Edits to a nanobody modelled against a Desulfurobacterium Roadblock/LAMTOR2 domain-containing protein

A loop leucine, just beyond a run of acidic residues, marked the modelled binding site on this Roadblock/LAMTOR2 domain-containing protein from Desulfurobacterium. All structures and outcomes described here came from computation, and no affinity was measured.

Target sequence: MKEVLKNLAEESKEIKALAIVDEEGLIIAEYSKPNLNFDIEEMASLIITPALRLSEAFTDVNKEENLEEMVAFLTDNIVILYKLAYETYLVAVLEKTPLYGKARFIVKKNLVTLRETL

Starting nanobody sequence: EVQLVESGGGVVQPGGSLRLSCAASGSTFSILVSAWYRQAPGKQRELVALIYDSGFIISADSVKGRFTISRVNAKDTVYLQMNSLRPEDTALYYCYMRVLISGRKRQYWGQGTLVTVSS

The predicted pose of the binder on its target:
């Protein structure tokens, strides 16, 4: 898992850090590039709770409607959460640039590989 | 309140085996998640294996086929069977549990048990 995250992060300069977490923010695997001004574990804990609340709100109305992706555009970072499998989630922290869409695409296309690693 | 006690660590030669145990005790609780994490000197703590109450297991790639996590619910105990041990498996091994107590989720960590793999 960590080696897969490292390889994924190295595919894009804009990917700062990646973590696989469960629904309570427990770190399953993580990889962070050096010299970051944040902790990926802390970042993941901050996004998981509101993401689950958002997902629950839609699922309560329609049991077939589940959260697949949530994106937060912050001042210095773009934080993305993806649902993986079995109550696990990928958190990606990206550089705030006009090229974030390329980094998001790279992360998204690798979701199948990450799910198989679980 | 819940306490976790690890046991079974020790010194073994490469290729050897060890079985770690983690027993939970305290007030009435039910176990939602059990896991083993490890930390080698100068390295980041990493997941070794995790088991959900559903029976779903997640294991680190580095230990797949060598380590097996299991639980005995009647004893509130989780085990890690470690086979084909390698020097890079040397670390302090921590038990983790997420439990349900009085409708609230709580998490607990053990103190750690040392595993040394060397000649």

Numbering ran sequentially along each chain rather than by an antibody convention. In the starting model, that leucine, target Leu26, lay against binder Tyr37 and Tyr96. Binder Arg98 formed salt bridges with target Asp22 and Glu23, and binder Lys105 with Glu24. Binder Leu47 and Ile58 covered target Ile28, while binder Phe56 met target Tyr86. Each candidate was built on, and compared with, the best design so far, termed the reference.

Variant F56H/Y96F/R106H was predicted to be affinity-enhancing and became the reference. Binder His56 in CDR2 kept the contact with target Tyr86, and Phe96 in CDR3 kept that with Leu26. Position 106 had no steady contact before or after. The contacts did not explain the gain or assign it to one edit.

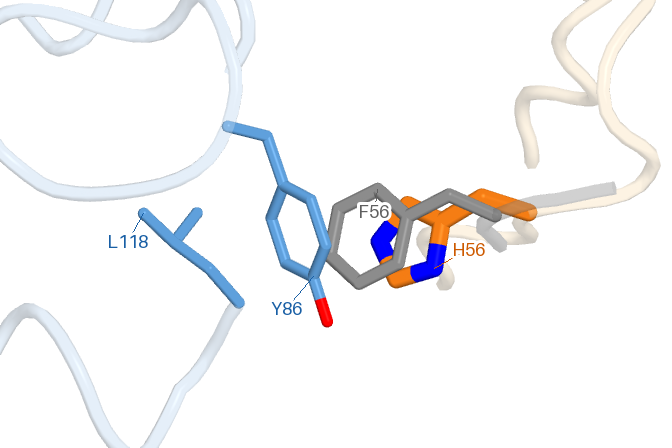
F56H is shown with target Tyr86 and Leu118, with the old side chain gray, the new one orange and target residues blue. The close-ups each come from a single predicted structure, whose polar contacts are dashed; the text follows the consensus of the predictions, so the two can differ.

For this binder, R98I was computed to hinder binding severely. In CDR3, isoleucine rested against target Glu24 and Leu26 but could not replace arginine's salt bridges to Asp22 and Glu23. Binder Tyr37 also lost its hold on target Leu26 and the Ile27 backbone. New hydrogen bonds from binder Tyr52 and Lys64 did not compensate, suggesting that the acidic loop needed a positive partner.

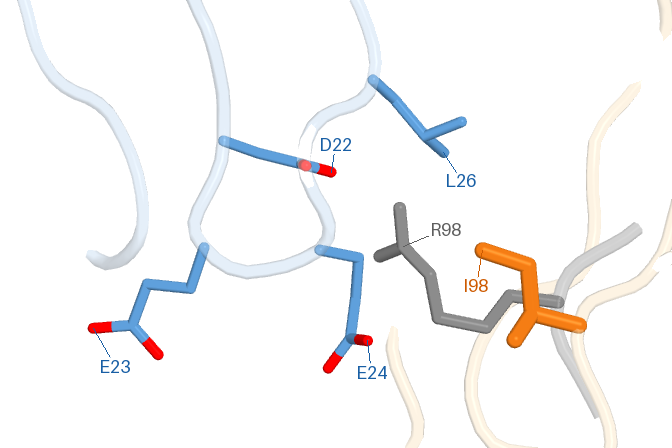
R98I is shown with target Asp22, Glu23, Glu24 and Leu26.

Following F96P, the target was expected to be bound far less well than by the reference. The contact with target Leu26 disappeared, and target Glu24 exchanged its salt bridge with binder Lys105 for one with Arg98. Proline probably could not reach the leucine and may have distorted the base of CDR3.

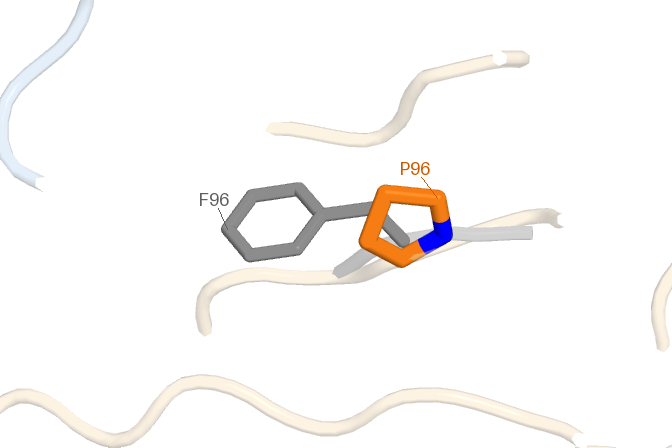
F96P is shown with the old binder laid onto the new pose and no target residue near enough to draw.

The binder bearing Y52H was predicted to stick far more weakly than the reference. Tyr52 in CDR2 had only grazed target Asp22, Ile28 and Thr88, whereas histidine lay against Tyr86 in a shifted pose. Binder His56 gained target Leu118 and binder Lys105 turned to Glu87, but binder contacts with target Glu24 and the Ile27 backbone were lost. That trade plausibly caused the decline.

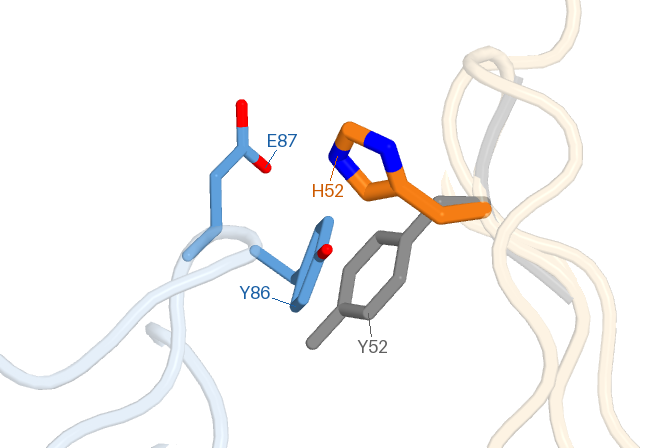
Y52H is shown with target Tyr86 and Glu87, with the old binder laid onto the new pose.

Variant S59N/F96L/R98K was modelled as strongly affinity-lowering. Binder Leu96 still met target Leu26, while Asn59 in CDR2 lost serine's faint contact with target Met1. Binder Lys98 retained the salt bridge to Asp22 but neither the one to Glu23 nor the contact with Glu24. Lysine's compact charged group may have spanned the loop less well than arginine's, although no edit was isolated.

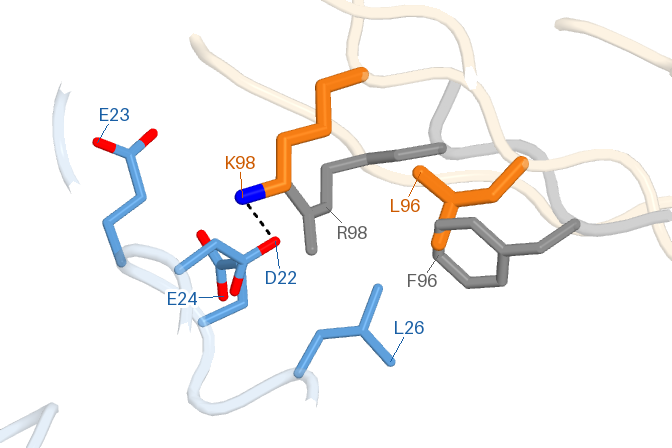
R98K and F96L are shown with target Asp22, Glu23, Glu24 and Leu26.

R98P was predicted to hinder binding greatly, and the complex could not be modelled with confidence. Proline removed the charge that had faced target Asp22 and Glu23 and constrained the CDR3 backbone, either of which could have contributed.

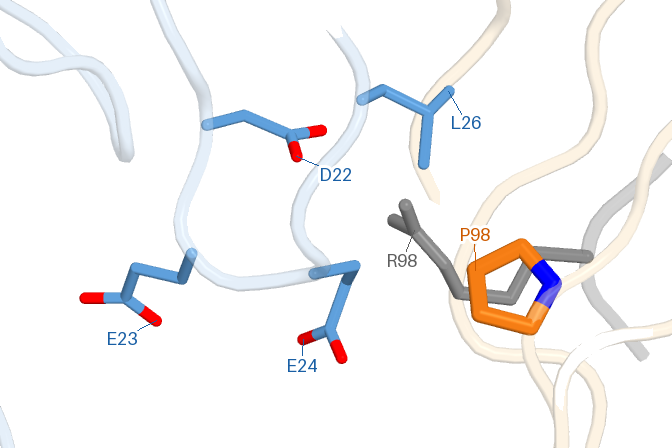
R98P is shown with target Asp22, Glu23, Glu24 and Leu26.

After S59N alone, the target was expected to be bound about as well as by the reference, which was retained. Asparagine brushed target Met1 just as serine had. The earlier triple edit therefore probably suffered from the changes at binder positions 96, 98 or both.

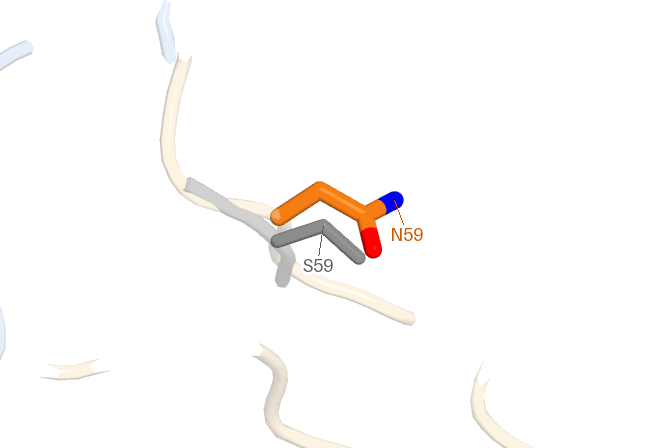
S59N is shown with no target residue close enough to draw.

The binder bearing R104G was computed to hold the target about as well as the reference, and the edit was not kept. Neither residue at this CDR3 position made a steady contact, so positive charge seemed to matter only where it met the target.

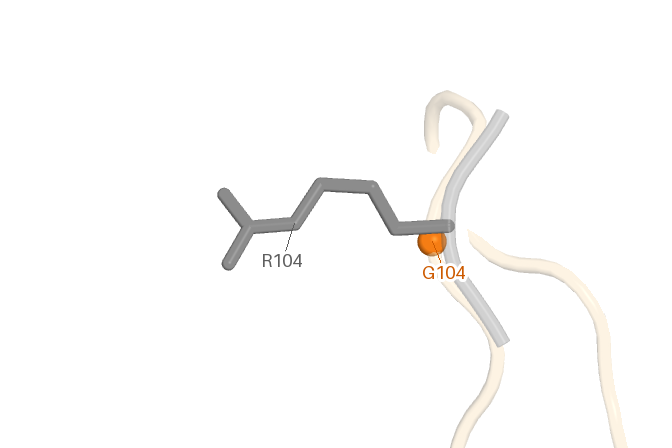
R104G is shown without target residues, none being within drawing range.

Variant F96Y was predicted to be affinity-lowering. Both rings lay against target Leu26, so the contacts alone did not distinguish them, but the polar hydroxyl may have suited this hydrophobic spot poorly. This reversal suggested that Y96F had contributed to the first candidate's gain.

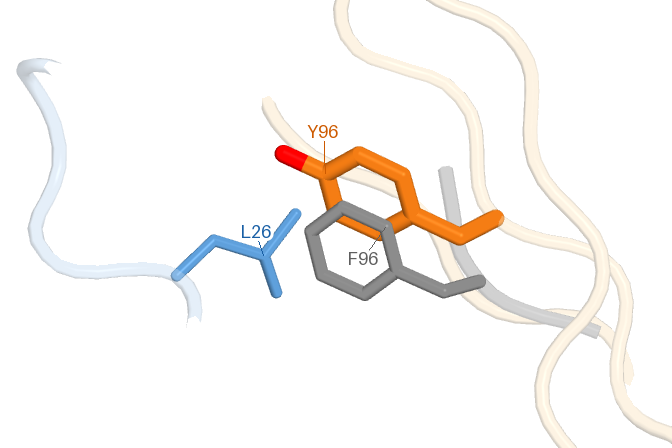
F96Y is shown with target Leu26.

For this binder, Y52L was modelled as helping binding and was carried forward. Leucine settled against target Tyr86 in place of tyrosine's glancing contacts, and binder Leu50 came to rest on target Ile28, although binder Arg98 lost its salt bridge to Glu23. Because histidine had also reached Tyr86, the benefit more likely reflected the fit of a compact nonpolar side chain than that contact alone.

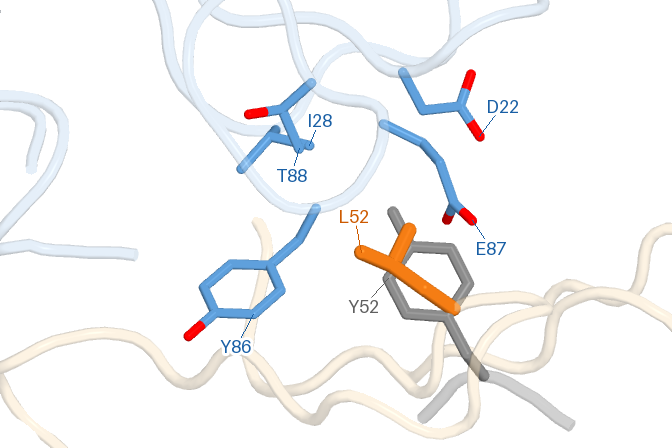
Y52L is shown with target Asp22, Ile28, Tyr86, Glu87 and Thr88.

Following L50I, the target was expected to be bound better, and this candidate became the reference. The CDR2 residue gave up its contact with target Ile28 and only skimmed Leu26. The contacts offered no explanation for the improvement.

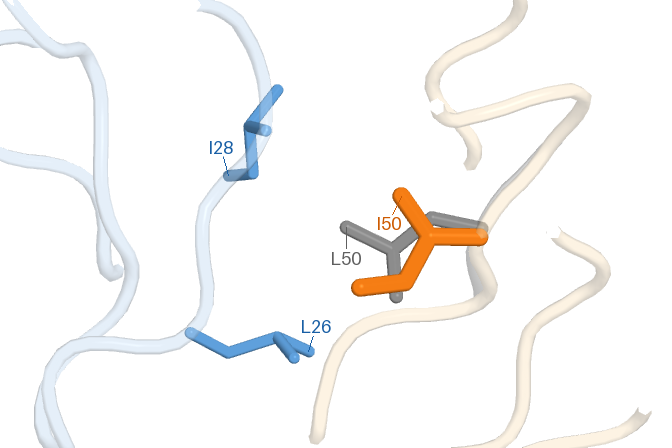
L50I is shown with target Leu26 and Ile28.

The binder bearing L52I/S54I/F96I was predicted to stick far less well than the reference. Binder Ile52 lay against target Tyr86, which Leu52 by then touched only lightly. However, Ile54 in CDR2 lost serine's hydrogen bonds to target Glu87, and binder Ile96 had no steady contact with Leu26. Either loss could have mattered.

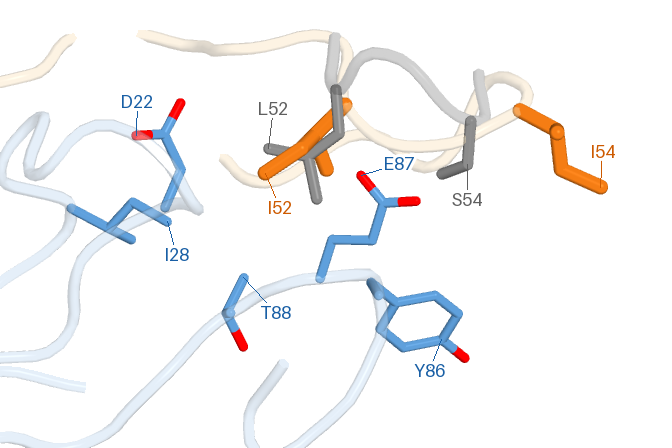
L52I and S54I are shown with target Asp22, Ile28, Tyr86, Glu87 and Thr88.

Variant S54K was computed to be affinity-preserving and was not adopted. Lysine merely grazed target Glu87, giving up serine's hydrogen bonds. Those bonds thus appeared dispensable, unless a positive charge near the glutamate had offset their loss.

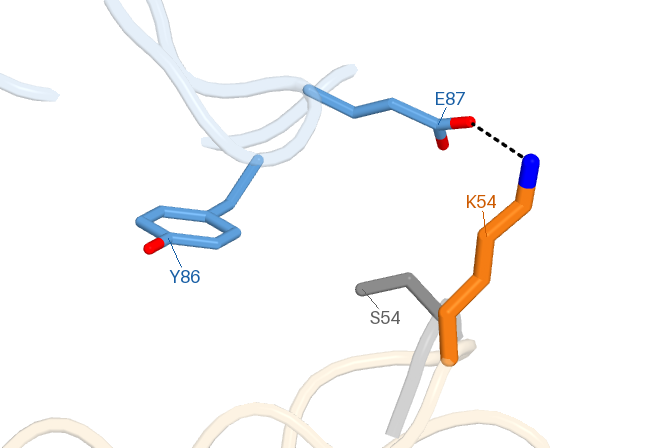
S54K is shown with target Tyr86 and Glu87.

I50P/S54M/R98M was predicted to hinder binding severely and yielded no reliable model of the complex. Binder Met98 lacked the charge that had paired with target Asp22, Met54 lacked serine's hydroxyl, and Pro50 may have disturbed the start of CDR2. The result agreed with other replacements of Arg98 but could not be attributed to that edit alone.

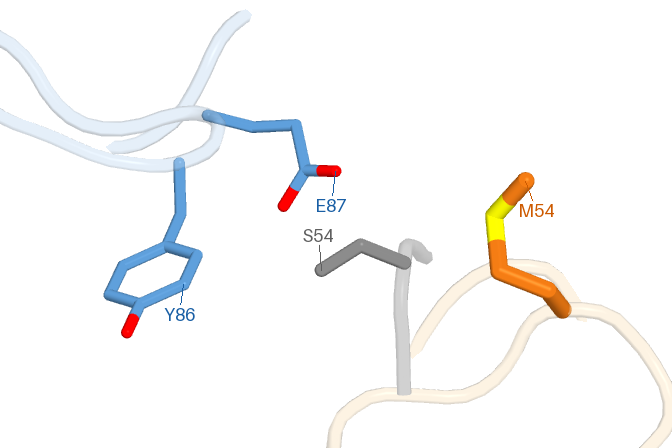
S54M is shown with target Tyr86 and Glu87, with the variant laid onto the earlier design's pose.

Following L52F, the target was expected to be bound less well than by the reference. Phenylalanine made only marginal contacts, much as leucine had, while binder Ser54 lost its hydrogen bonds to target Glu87 and binder Asp53 no longer lay near the like-charged Glu23. The ring may have displaced CDR2, consistent with leucine also outperforming tyrosine here.

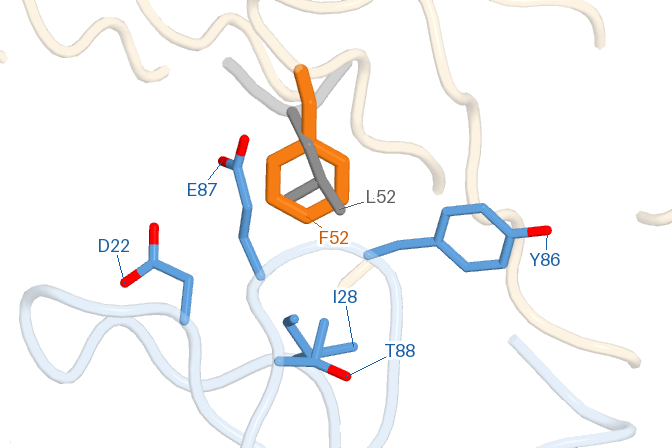
L52F is shown with target Asp22, Ile28, Tyr86, Glu87 and Thr88.

The binder bearing L52F/D53Q/Q107L was modelled as sticking far more weakly than the reference. Binder Phe52 met target Tyr86 and Thr88, Gln53 removed the like charge near Glu23, and Leu107 in CDR3 pressed on Glu24. Binder Arg98 regained target Glu23, and binder His56 and Asp61 added hydrogen bonds to the target backbone. However, the Ser54 bonds to target Glu87 and the Lys105 salt bridge to Glu24 were lost. Setting leucine beside an acid in place of a charged partner may have added to the cost of L52F.

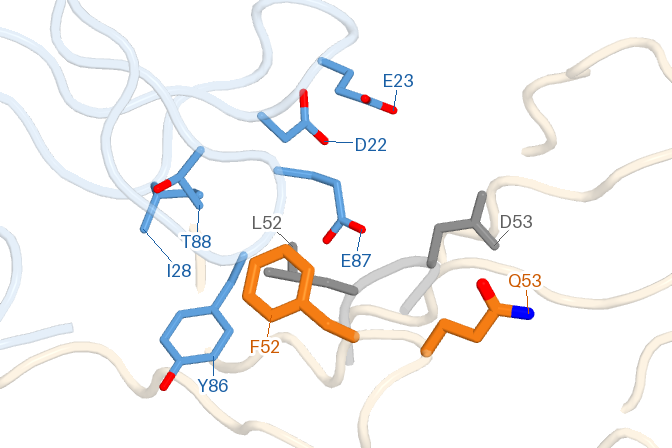
L52F and D53Q are shown with target Asp22, Glu23, Ile28, Tyr86, Glu87 and Thr88.

The best design overall carried L50I/Y52L/F56H/Y96F/R106H. It was predicted to bind far better than the starting nanobody, with a confidently modelled interface.

Final nanobody sequence: EVQLVESGGGVVQPGGSLRLSCAASGSTFSILVSAWYRQAPGKQRELVAIILDSGHIISADSVKGRFTISRVNAKDTVYLQMNSLRPEDTALYYCFMRVLISGRKHQYWGQGTLVTVSS

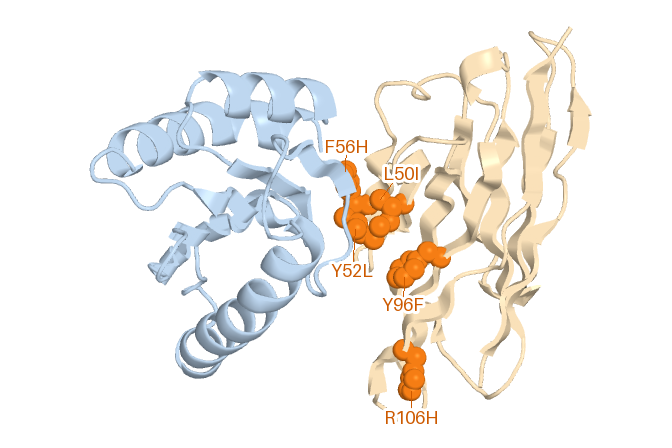
The whole final complex is shown with the target pale blue, the binder pale orange and side chains differing from the start as orange spheres.

Taken together, the predictions favored nonpolar cover for target Leu26, supplied by binder Phe96 alongside framework Tyr37 and Trp109, with Tyr37 also hydrogen-bonding to the target's Ile27 backbone. They favored positive charge against the acidic loop, with binder Arg98 at Asp22 and Lys105 at Glu24. In CDR2 they preferred isoleucine at position 50 and leucine at 52. Binder Leu47 and Ile58 against target Ile28, and His56 against Tyr86 and Leu118, also carried the interface, although none was tested alone. Binder positions 54, 59 and 104 each tolerated the single edit tried. The predictions argued against replacing Arg98, placing proline or tyrosine at position 96, or putting an aromatic ring at position 52.